The target is a DUF3791 domain-containing protein from an unclassified Fibrobacter: MCTAKELEFSVFVIHKLASAWGKTPAEVYAVLNDTKILDDYLIPCYDTLHTMGSEAVTAELTDFARERGVAV

The starting binder is an antibody Fv, numbered sequentially along each chain: VH: QVQLVQSGAELKKPGASVKLSCKASGYTFTDYKISWVKQATGQGLEWIGEIEPKTGKTYYNEKFKGRATLTADKSTSTAYMELRSLRSEDSAVYFCARSGYFTGFDIWGTGTTVTVSS VL: DIQMTQSPSSLSASVGDRVTITCKASDHVTGSLAWYQQKPGQAPRLLISGASKLQTGVPSRFSGSGTGKDYTLTISSLQPEDFATYYCQQYLLFPLTFGGGTKVEIK

A model of the two together, with the target as the first chain:
């Protein structure tokens, strides 16, 4: 169950990761969805993640993706 | 000019170890990952693993885990690969290669030939 | 692990021919796909990254396309210097994996 705030934050994060990863937002979404990072981490941890700066959240999600085997 | 210069050819016996070097120049060493790639004579390319020189973090191909060790020396801008318990199947050219995050390997070393024979 | 299957394993073509090499991934790689050219005794050279992004200094006769699992390298008009072995590589998930290669020879 994704609130409007969780949706807006997820879109913001996907665009930040797109810039950092050199991919389109659609490609980033596909990676996060296929690896379950979107449903298992980004959305459930909204309360913590949305309070971080954009550089910090980008670094945190990149580290998490690497732990899930994404070659970032 | 951006380049990766690799150490010279190695002749080893089975069971020995080898440590190969890959010296970077012309760019900020800690801004890029270094991967190692194996190519046996007349064969394809096989990824061994990568290292982030900034952090020392590594990721290994399972086929080489336990035998390969990747390190980096930031002060000399040099990456190293040690391969232990050598076998004849390890005879190959070993390349180092640079990449950014989510990119192909844009700069390759010249390769180091390792020959393992009795 | 994502296996990369290249087709064909070798081909013969004439200067001026249009050459197509395909690469099929065993799972979606979402455009994290590179193409390399390798001549005998040399290191590979990156031609294309991101499935379709031509690298600086690579002639415009090279192009890449594809999505999901299916990717193609095209040489629109083969030149004498293009005789080489070509490899695809996925860089989405560890371990990074290469295709088996396609050797392009002159007819």
């Amino acid at each position: 169950m994704c609130t409007a705030k969780e949706l807006e934050f997820s879109v913001f994060v996907i665009h930040k990761l797109a810039s950092a990863w050199g991919k389109t937002p659609a490609e980033v979404y596909a990676v996060l969805n296929d690896t379950k990072i979107l449903d298992d981490y980004l959305i459930p941890c909204y309360d913590t993640l949305h309070t971080m700066g954009s550089e910090a959240v980008t670094a945190e999600l990149t580290d998490f993706a690497r732990e899930r085997g994404v070659a970032v | 000019q951006v380049q990766l210069v690799q150490s010279g050819a190695e002749l080893k016996k089975p069971g020995a170890s080898v440590k190969l070097s890959c010296k970077a120049s012309g760019y900020t060493f800690t801004d890029y990952k270094i991967s190692w790639v194996k190519q046996a004579t007349g064969q394809g390319l096989e990824w061994i693993g990568e290292i982030e020189p900034k952090t020392g973090k590594t990721y290994y191909n399972e086929k080489f885990k336990g035998r390969a060790t990747l390190t980096a020396d930031k002060s000399t801008s040099t990456a190293y690969m040690e391969l232990r318990s050598l076998r004849s199947e390890d005879s190959a050219v070993y390349f180092c290669a640079r990449s950014g995050y989510f990119t192909g390997f844009d700069i390759w070393g010249t390769g180091t030939t390792v020959t393992v024979s009795s | 692990d994502i296996q990369m299957t290249q087709s064909p394993s070798s081909l013969s073509a004439s200067v001026g021919d249009r050459v197509t090499i395909t690469c099929k991934a065993s799972d979606h790689v979402t455009g994290s796909l590179a193409w390399y050219q390798q001549k005998p005794g040399q290191a590979p050279r990156l031609l294309i990254s991101g499935a379709s992004k031509l690298q600086t200094g690579v002639p415009s006769r090279f192009s890449g396309s594809g999505t999901g699992k299916d990717y193609t390298l095209t040489i629109s008009s083969l030149q004498p210097e293009d005789f080489a072995t070509y490899y695809c590589q996925q860089y989405l998930l560890f371990p990074l994996t290469f295709g088996g290669g396609t050797k392009v020879e002159i007819k």

The site combines helical surface, including target Trp21, Val31, Asp63 and Arg66, with the loop at Lys23 and the C-terminal tail, Gly69 to Val72. At the outset, heavy-chain Glu50 and Glu52 form salt bridges with target Arg66, and heavy-chain Lys57 pairs with target Asp63. CDR-H3 and CDR-L3 meet the tail, while CDR-L1 hydrogen-bonds to target Lys23.

All structures and binding effects described here are predicted by computation, not measured in a laboratory. Each round is compared with the parent sequence, the best design so far, which changes only when a variant improves on it.

## Round 1: CDR-H3 and CDR-L3

For the heavy-chain Y101F + light-chain L92F variant, the predicted strength of binding shrinks sharply. In the parent, Tyr101 rests against target Val72, and Leu92 shares a backbone hydrogen bond with target Ala71. One swap removes a hydroxyl and the other adds a rigid ring. The variant cannot be placed reliably on the target, and neither swap can be singled out.

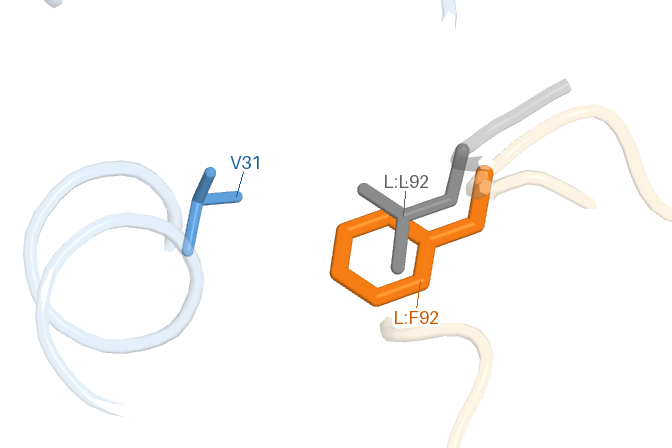
Light-chain L92F near target Val31, with the old side chain gray, the new one orange and target residues blue, as in all close-ups. Only one of the repeated predictions is pictured each time, with dashes for its possible hydrogen bonds; a bond that most other predictions lack is treated as absent in the text.

## Round 2: Two positions in CDR-L3

Light-chain Y91R + L93E brings a large predicted loss in complex formation. Tyr91 originally grazes target Ala71, and Leu93 lies against target Val70. No dependable pose emerges. Two charges beside this nonpolar stretch could be costly to strip of water, though their separate effects are unknown.

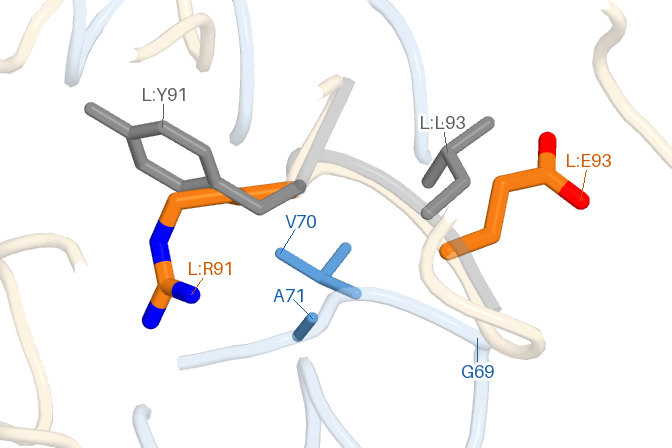
Light-chain Y91R + L93E with target Gly69, Val70 and Ala71.

## Round 3: Light-chain position 92

In the presence of light-chain L92I, predicted binding appears diminished. Isoleucine moves the side-chain branch closer to the backbone, which in the parent bonds to target Ala71. The variant's placement is uncertain, so the contacts offer no explanation.

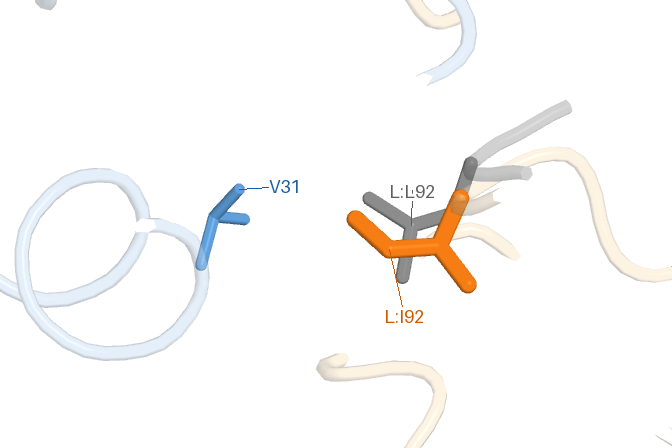
Light-chain L92I near target Val31.

## Round 4: Light-chain position 93

For the light-chain L93F variant, the computed strength of binding falls. The leucine against target Val70 becomes a larger, flatter side chain of similar hydrophobic character. The ring may be hard to accommodate in this parent, but there is no trustworthy pose to check.

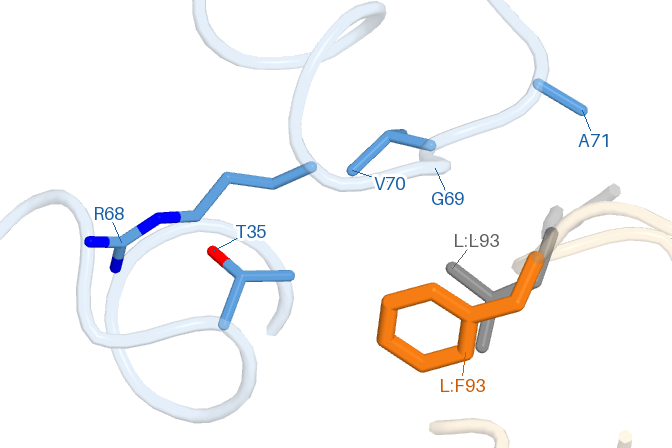
Light-chain L93F with target Thr35 and Arg68 to Ala71.

## Round 5: Heavy-chain position 102

The predicted consequence of heavy-chain F102G is a large loss in complex formation. Phe102 touches target Trp21, Lys23, Val70, Ala71 and Val72, spanning two segments of the site. Glycine has no side chain to fill that space, and the complex becomes poorly defined. In this sequence, apparently, nothing compensates for the ring.

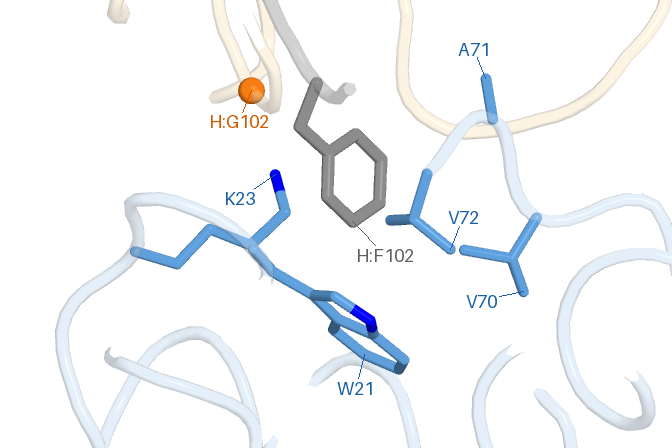
Heavy-chain F102G with target Trp21, Lys23, Val70, Ala71 and Val72.

## Round 6: CDR-H3 and CDR-L1

With heavy-chain Y101F + light-chain S32Y, modelled binding appears weaker. Tyr101, beside target Val72, loses its hydroxyl, while the small Ser32, hydrogen-bonded to target Lys23, becomes a bulky aromatic. The binding geometry is unresolved, and either swap could be responsible. The starting design remains the parent sequence.

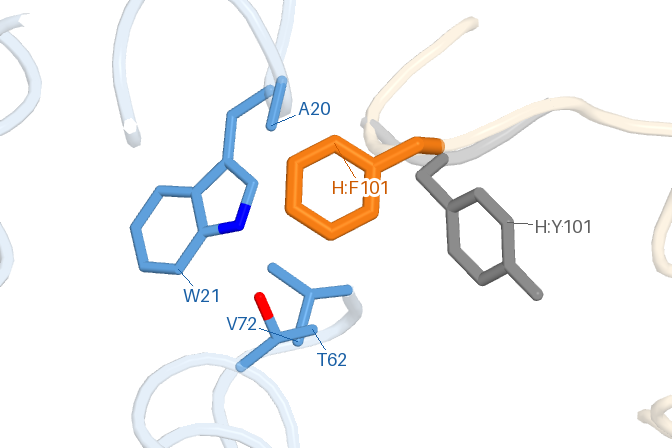
Heavy-chain Y101F, laid onto the parent's pose, with target Ala20, Trp21, Thr62 and Val72.

## Round 7: Heavy-chain position 101

For the heavy-chain Y101L variant, the predicted strength of binding grows. Tyrosine packs against target Val72, whereas leucine reaches both Val72 and Trp21. A compact, branched side chain seems to fit between these hydrophobic residues better than a long, flat ring. This variant becomes the parent sequence.

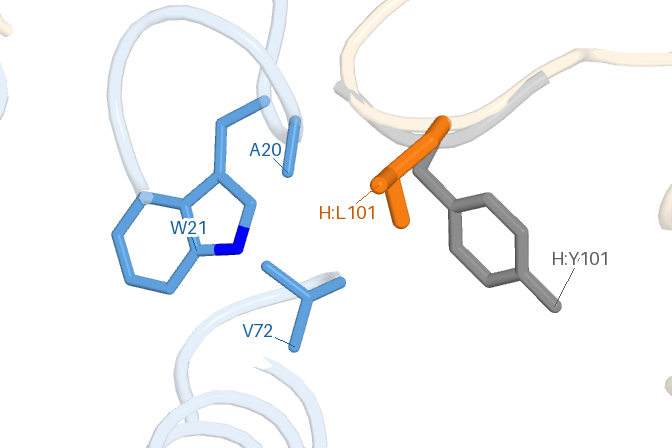
Heavy-chain Y101L with target Ala20, Trp21 and Val72.

## Round 8: Heavy-chain position 50

Heavy-chain E50I produces a large computed loss in complex formation. Glu50 forms a salt bridge with target Arg66, and isoleucine offers neither the negative charge nor the hydrogen-bond acceptors that an arginine favors. The variant has no reliable pose, consistent with this ion pair helping to anchor the antibody.

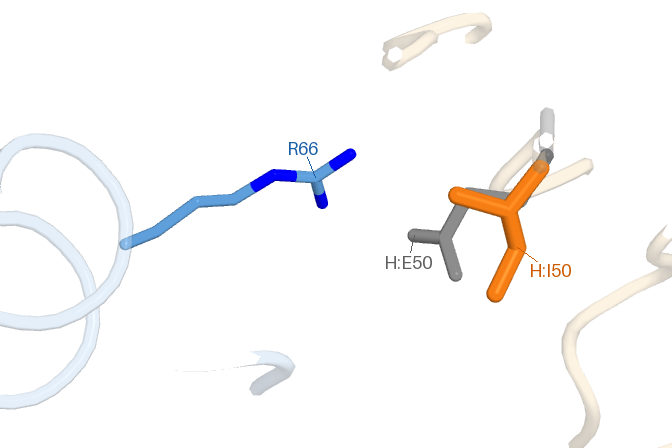
Heavy-chain E50I with target Arg66.

## Round 9: CDR-H3 and CDR-L3

In the presence of heavy-chain F102G + light-chain L93F, predicted binding appears enhanced, and both swaps enter the parent sequence. Position 102 trades its packing on target Trp21, Lys23, Val70 and Val72 for a backbone hydrogen bond with Trp21. Phe93 keeps leucine's contact with target Val70. Meanwhile, heavy-chain Leu101 leaves Trp21 and Val72, and heavy-chain Lys33 loses a bond to the target Ala71 backbone.

Each swap alone was unfavorable in the starting design. Glycine may let CDR-H3 settle differently and make room for the new ring, but Leu101 is also present now, so the source of the reversal is not isolated.

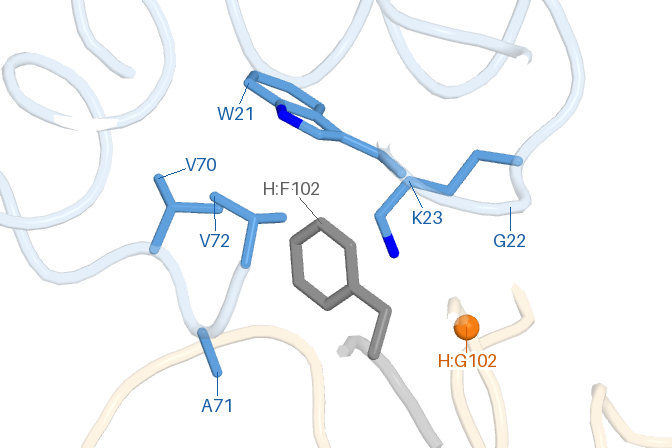
Heavy-chain F102G with target Trp21 to Lys23 and Val70 to Val72.

## Round 10: Light-chain position 92

For the light-chain L92I variant, the predicted strength of binding stays about the same. Isoleucine preserves the backbone bond with target Ala71 and adds packing on target Val31 and Val70. The extra contacts bring no clear benefit, and the parent sequence keeps leucine.

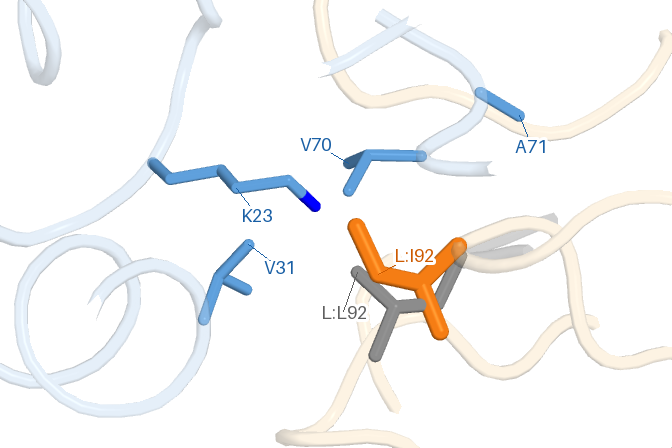
Light-chain L92I with target Lys23, Val31, Val70 and Ala71.

## Round 11: Light-chain position 30

Light-chain T30Y yields a predicted gain in complex formation and is carried forward. Threonine only brushes target Glu27 and Ala30. Tyrosine lies against Ala30 and Asp34 and hydrogen-bonds to Asp34, while light-chain Leu92 gains contact with target Val31. A long ring with a polar tip seems well matched to a helix face that sets small nonpolar residues beside an acid.

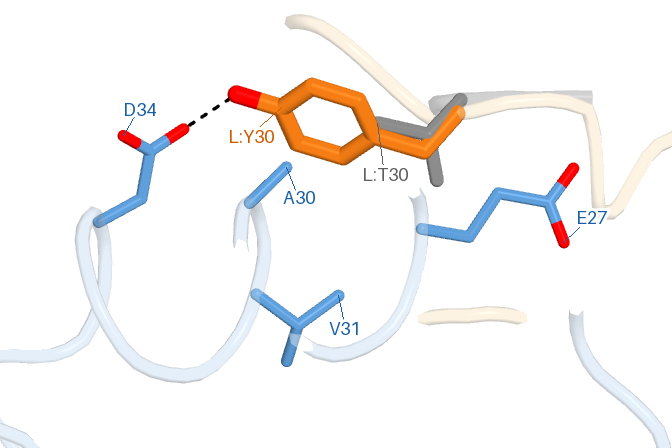
Light-chain T30Y with target Glu27, Ala30, Val31 and Asp34.

## Round 12: Light-chain position 32

With light-chain S32F, modelled binding appears greatly diminished. Serine's hydrogen bond with target Lys23 gives way to packing against Lys23 and Val31. The ring probably crowds the lysine while denying it a polar partner. Bulk here would also fit the loss in round 6, although tyrosine was not tested alone.

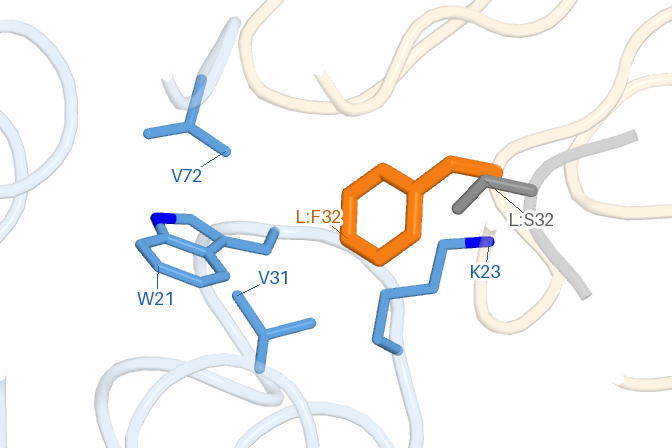
Light-chain S32F with target Trp21, Lys23, Val31 and Val72.

## Round 13: Heavy-chain position 33

For the heavy-chain K33F variant, the computed strength of binding drops steeply. Lys33 sits near the like charge of target Arg66 but hydrogen-bonds to the backbone of target Val72. Phenylalanine makes only glancing contact with either, and the salt bridge from heavy-chain Glu52 to Arg66 disappears too. Lysine's place in this polar network seems to outweigh any repulsion.

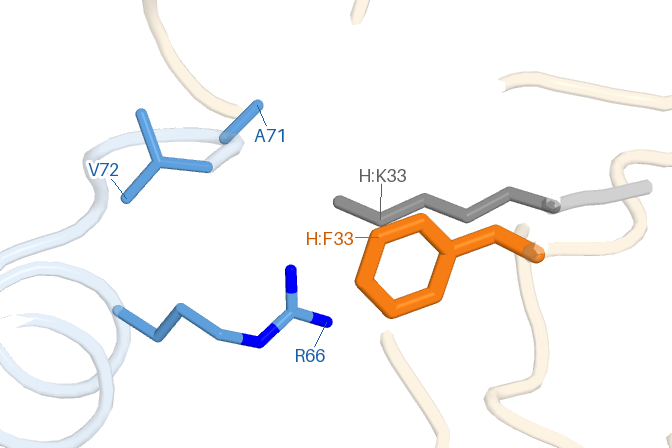
Heavy-chain K33F with target Arg66, Ala71 and Val72.

## Round 14: Light-chain position 92

The predicted consequence of light-chain L92I is a gain in complex formation, and the swap joins the parent sequence. Both isomers pack on target Val31 and keep the backbone bond with target Ala71. The difference is nearby, where light-chain Tyr30 now also reaches Val31. Unfavorable in round 3 and neutral in round 10, isoleucine seems to help once tyrosine shares this patch.

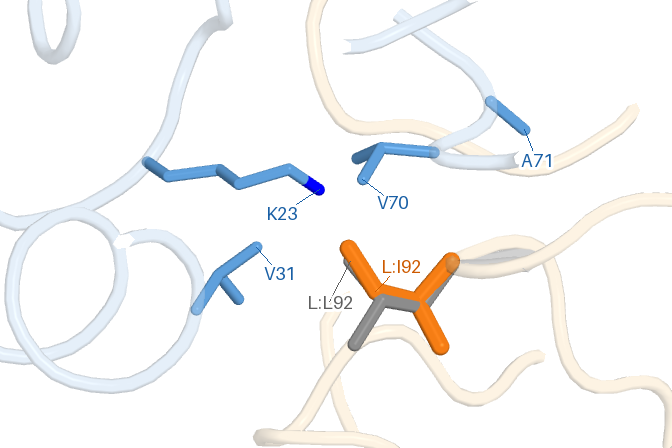
Light-chain L92I with target Lys23, Val31, Val70 and Ala71.

## Round 15: CDR-H1 and CDR-L3

In the presence of heavy-chain K33R + light-chain I92L, predicted binding appears much weaker. Both positions keep their contacts: Arg33 bonds to the target Val72 backbone near Arg66, and Leu92 meets target Val31 and Ala71. However, heavy-chain Gly102 loses its bond with target Trp21, and light-chain Tyr30 leaves Val31. Restoring leucine undoes the previous gain, and the bulkier arginine may add to the cost.

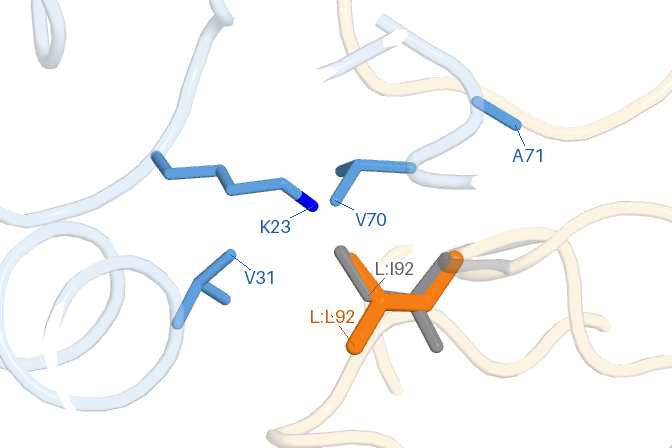
Light-chain I92L with target Lys23, Val31, Val70 and Ala71.

## Round 16: Heavy-chain position 58

For the heavy-chain T58D variant, the predicted strength of binding is essentially unchanged. Threonine and aspartate both have only marginal contact with target Arg66. The new acid is presumably too peripheral to form a salt bridge, and the swap is not kept.

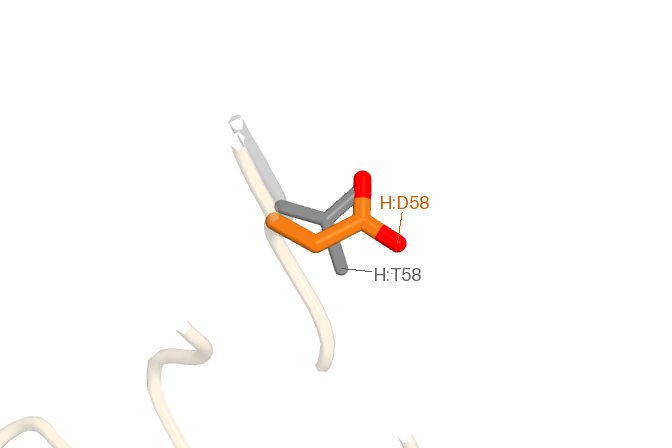
Heavy-chain T58D, with no target residue close enough to be drawn.

## Round 17: Light-chain position 30

Light-chain Y30L leads to a computed loss in complex formation and is not adopted. Leucine still packs on target Ala30 and Val31 but gives up both packing and hydrogen bonding with Asp34. Light-chain Ile92 gains contact with target Val70, while light-chain Phe93 loses target Thr35. Together with the earlier threonine, this suggests that position 30 needs both reach and a polar tip.

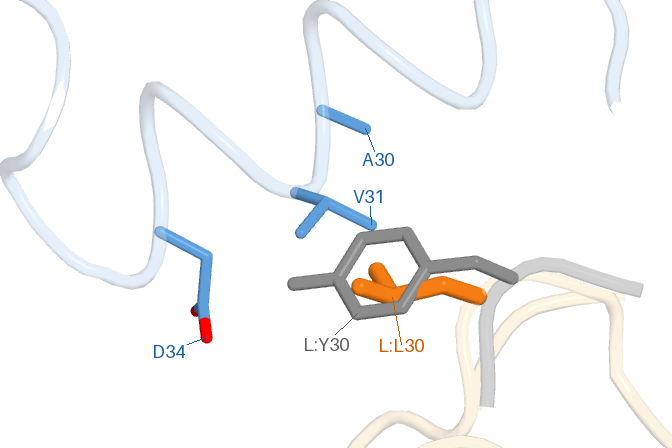
Light-chain Y30L with target Ala30, Val31 and Asp34.

## What the target favors

The best design is the parent sequence from round 14, carrying heavy-chain Y101L + F102G and light-chain T30Y + L92I + L93F. It has a confidently modelled interface and is predicted to bind far better than the starting antibody.

Its sequence is: VH: QVQLVQSGAELKKPGASVKLSCKASGYTFTDYKISWVKQATGQGLEWIGEIEPKTGKTYYNEKFKGRATLTADKSTSTAYMELRSLRSEDSAVYFCARSGLGTGFDIWGTGTTVTVSS VL: DIQMTQSPSSLSASVGDRVTITCKASDHVYGSLAWYQQKPGQAPRLLISGASKLQTGVPSRFSGSGTGKDYTLTISSLQPEDFATYYCQQYIFFPLTFGGGTKVEIK

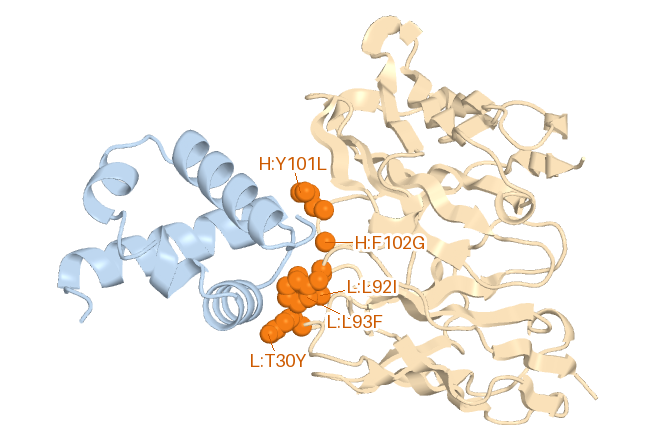
The whole final complex, with the target pale blue, the binder pale orange and side chains that differ from the start shown as orange spheres.

On the heavy chain, the predictions favor an acid at position 50 for target Arg66 and lysine at 33 for the Val72 backbone. Lys57 retains its salt bridge with target Asp63, although it was never varied. In CDR-H3, they favor leucine at 101, which ends up against target Gly22, and glycine at 102, whose backbone bonds to Trp21. That glycine is favorable only in a design that also has heavy-chain Leu101 and light-chain Phe93.

On the light chain, they favor tyrosine at 30, spanning target Ala30, Val31 and Asp34, and a small hydrogen-bonding residue at 32 for Lys23. CDR-L3 supplies hydrophobic side chains: Ile92 on target Val31, Phe93 on Thr35 and Val70, and the unvaried Phe94 on Arg66 and the tail. The backbones of positions 92 and 94 also bond to target Ala71 and Gly69.

The predictions argue against hydrophobic replacements for heavy-chain Glu50, heavy-chain Lys33 or light-chain Ser32, against losing the bond to target Asp34, and against charging light-chain positions 91 and 93 together. Swaps at heavy-chain 102 and light-chain 92 and 93 are best judged with their neighbors, because their predicted effects change with the surrounding sequence.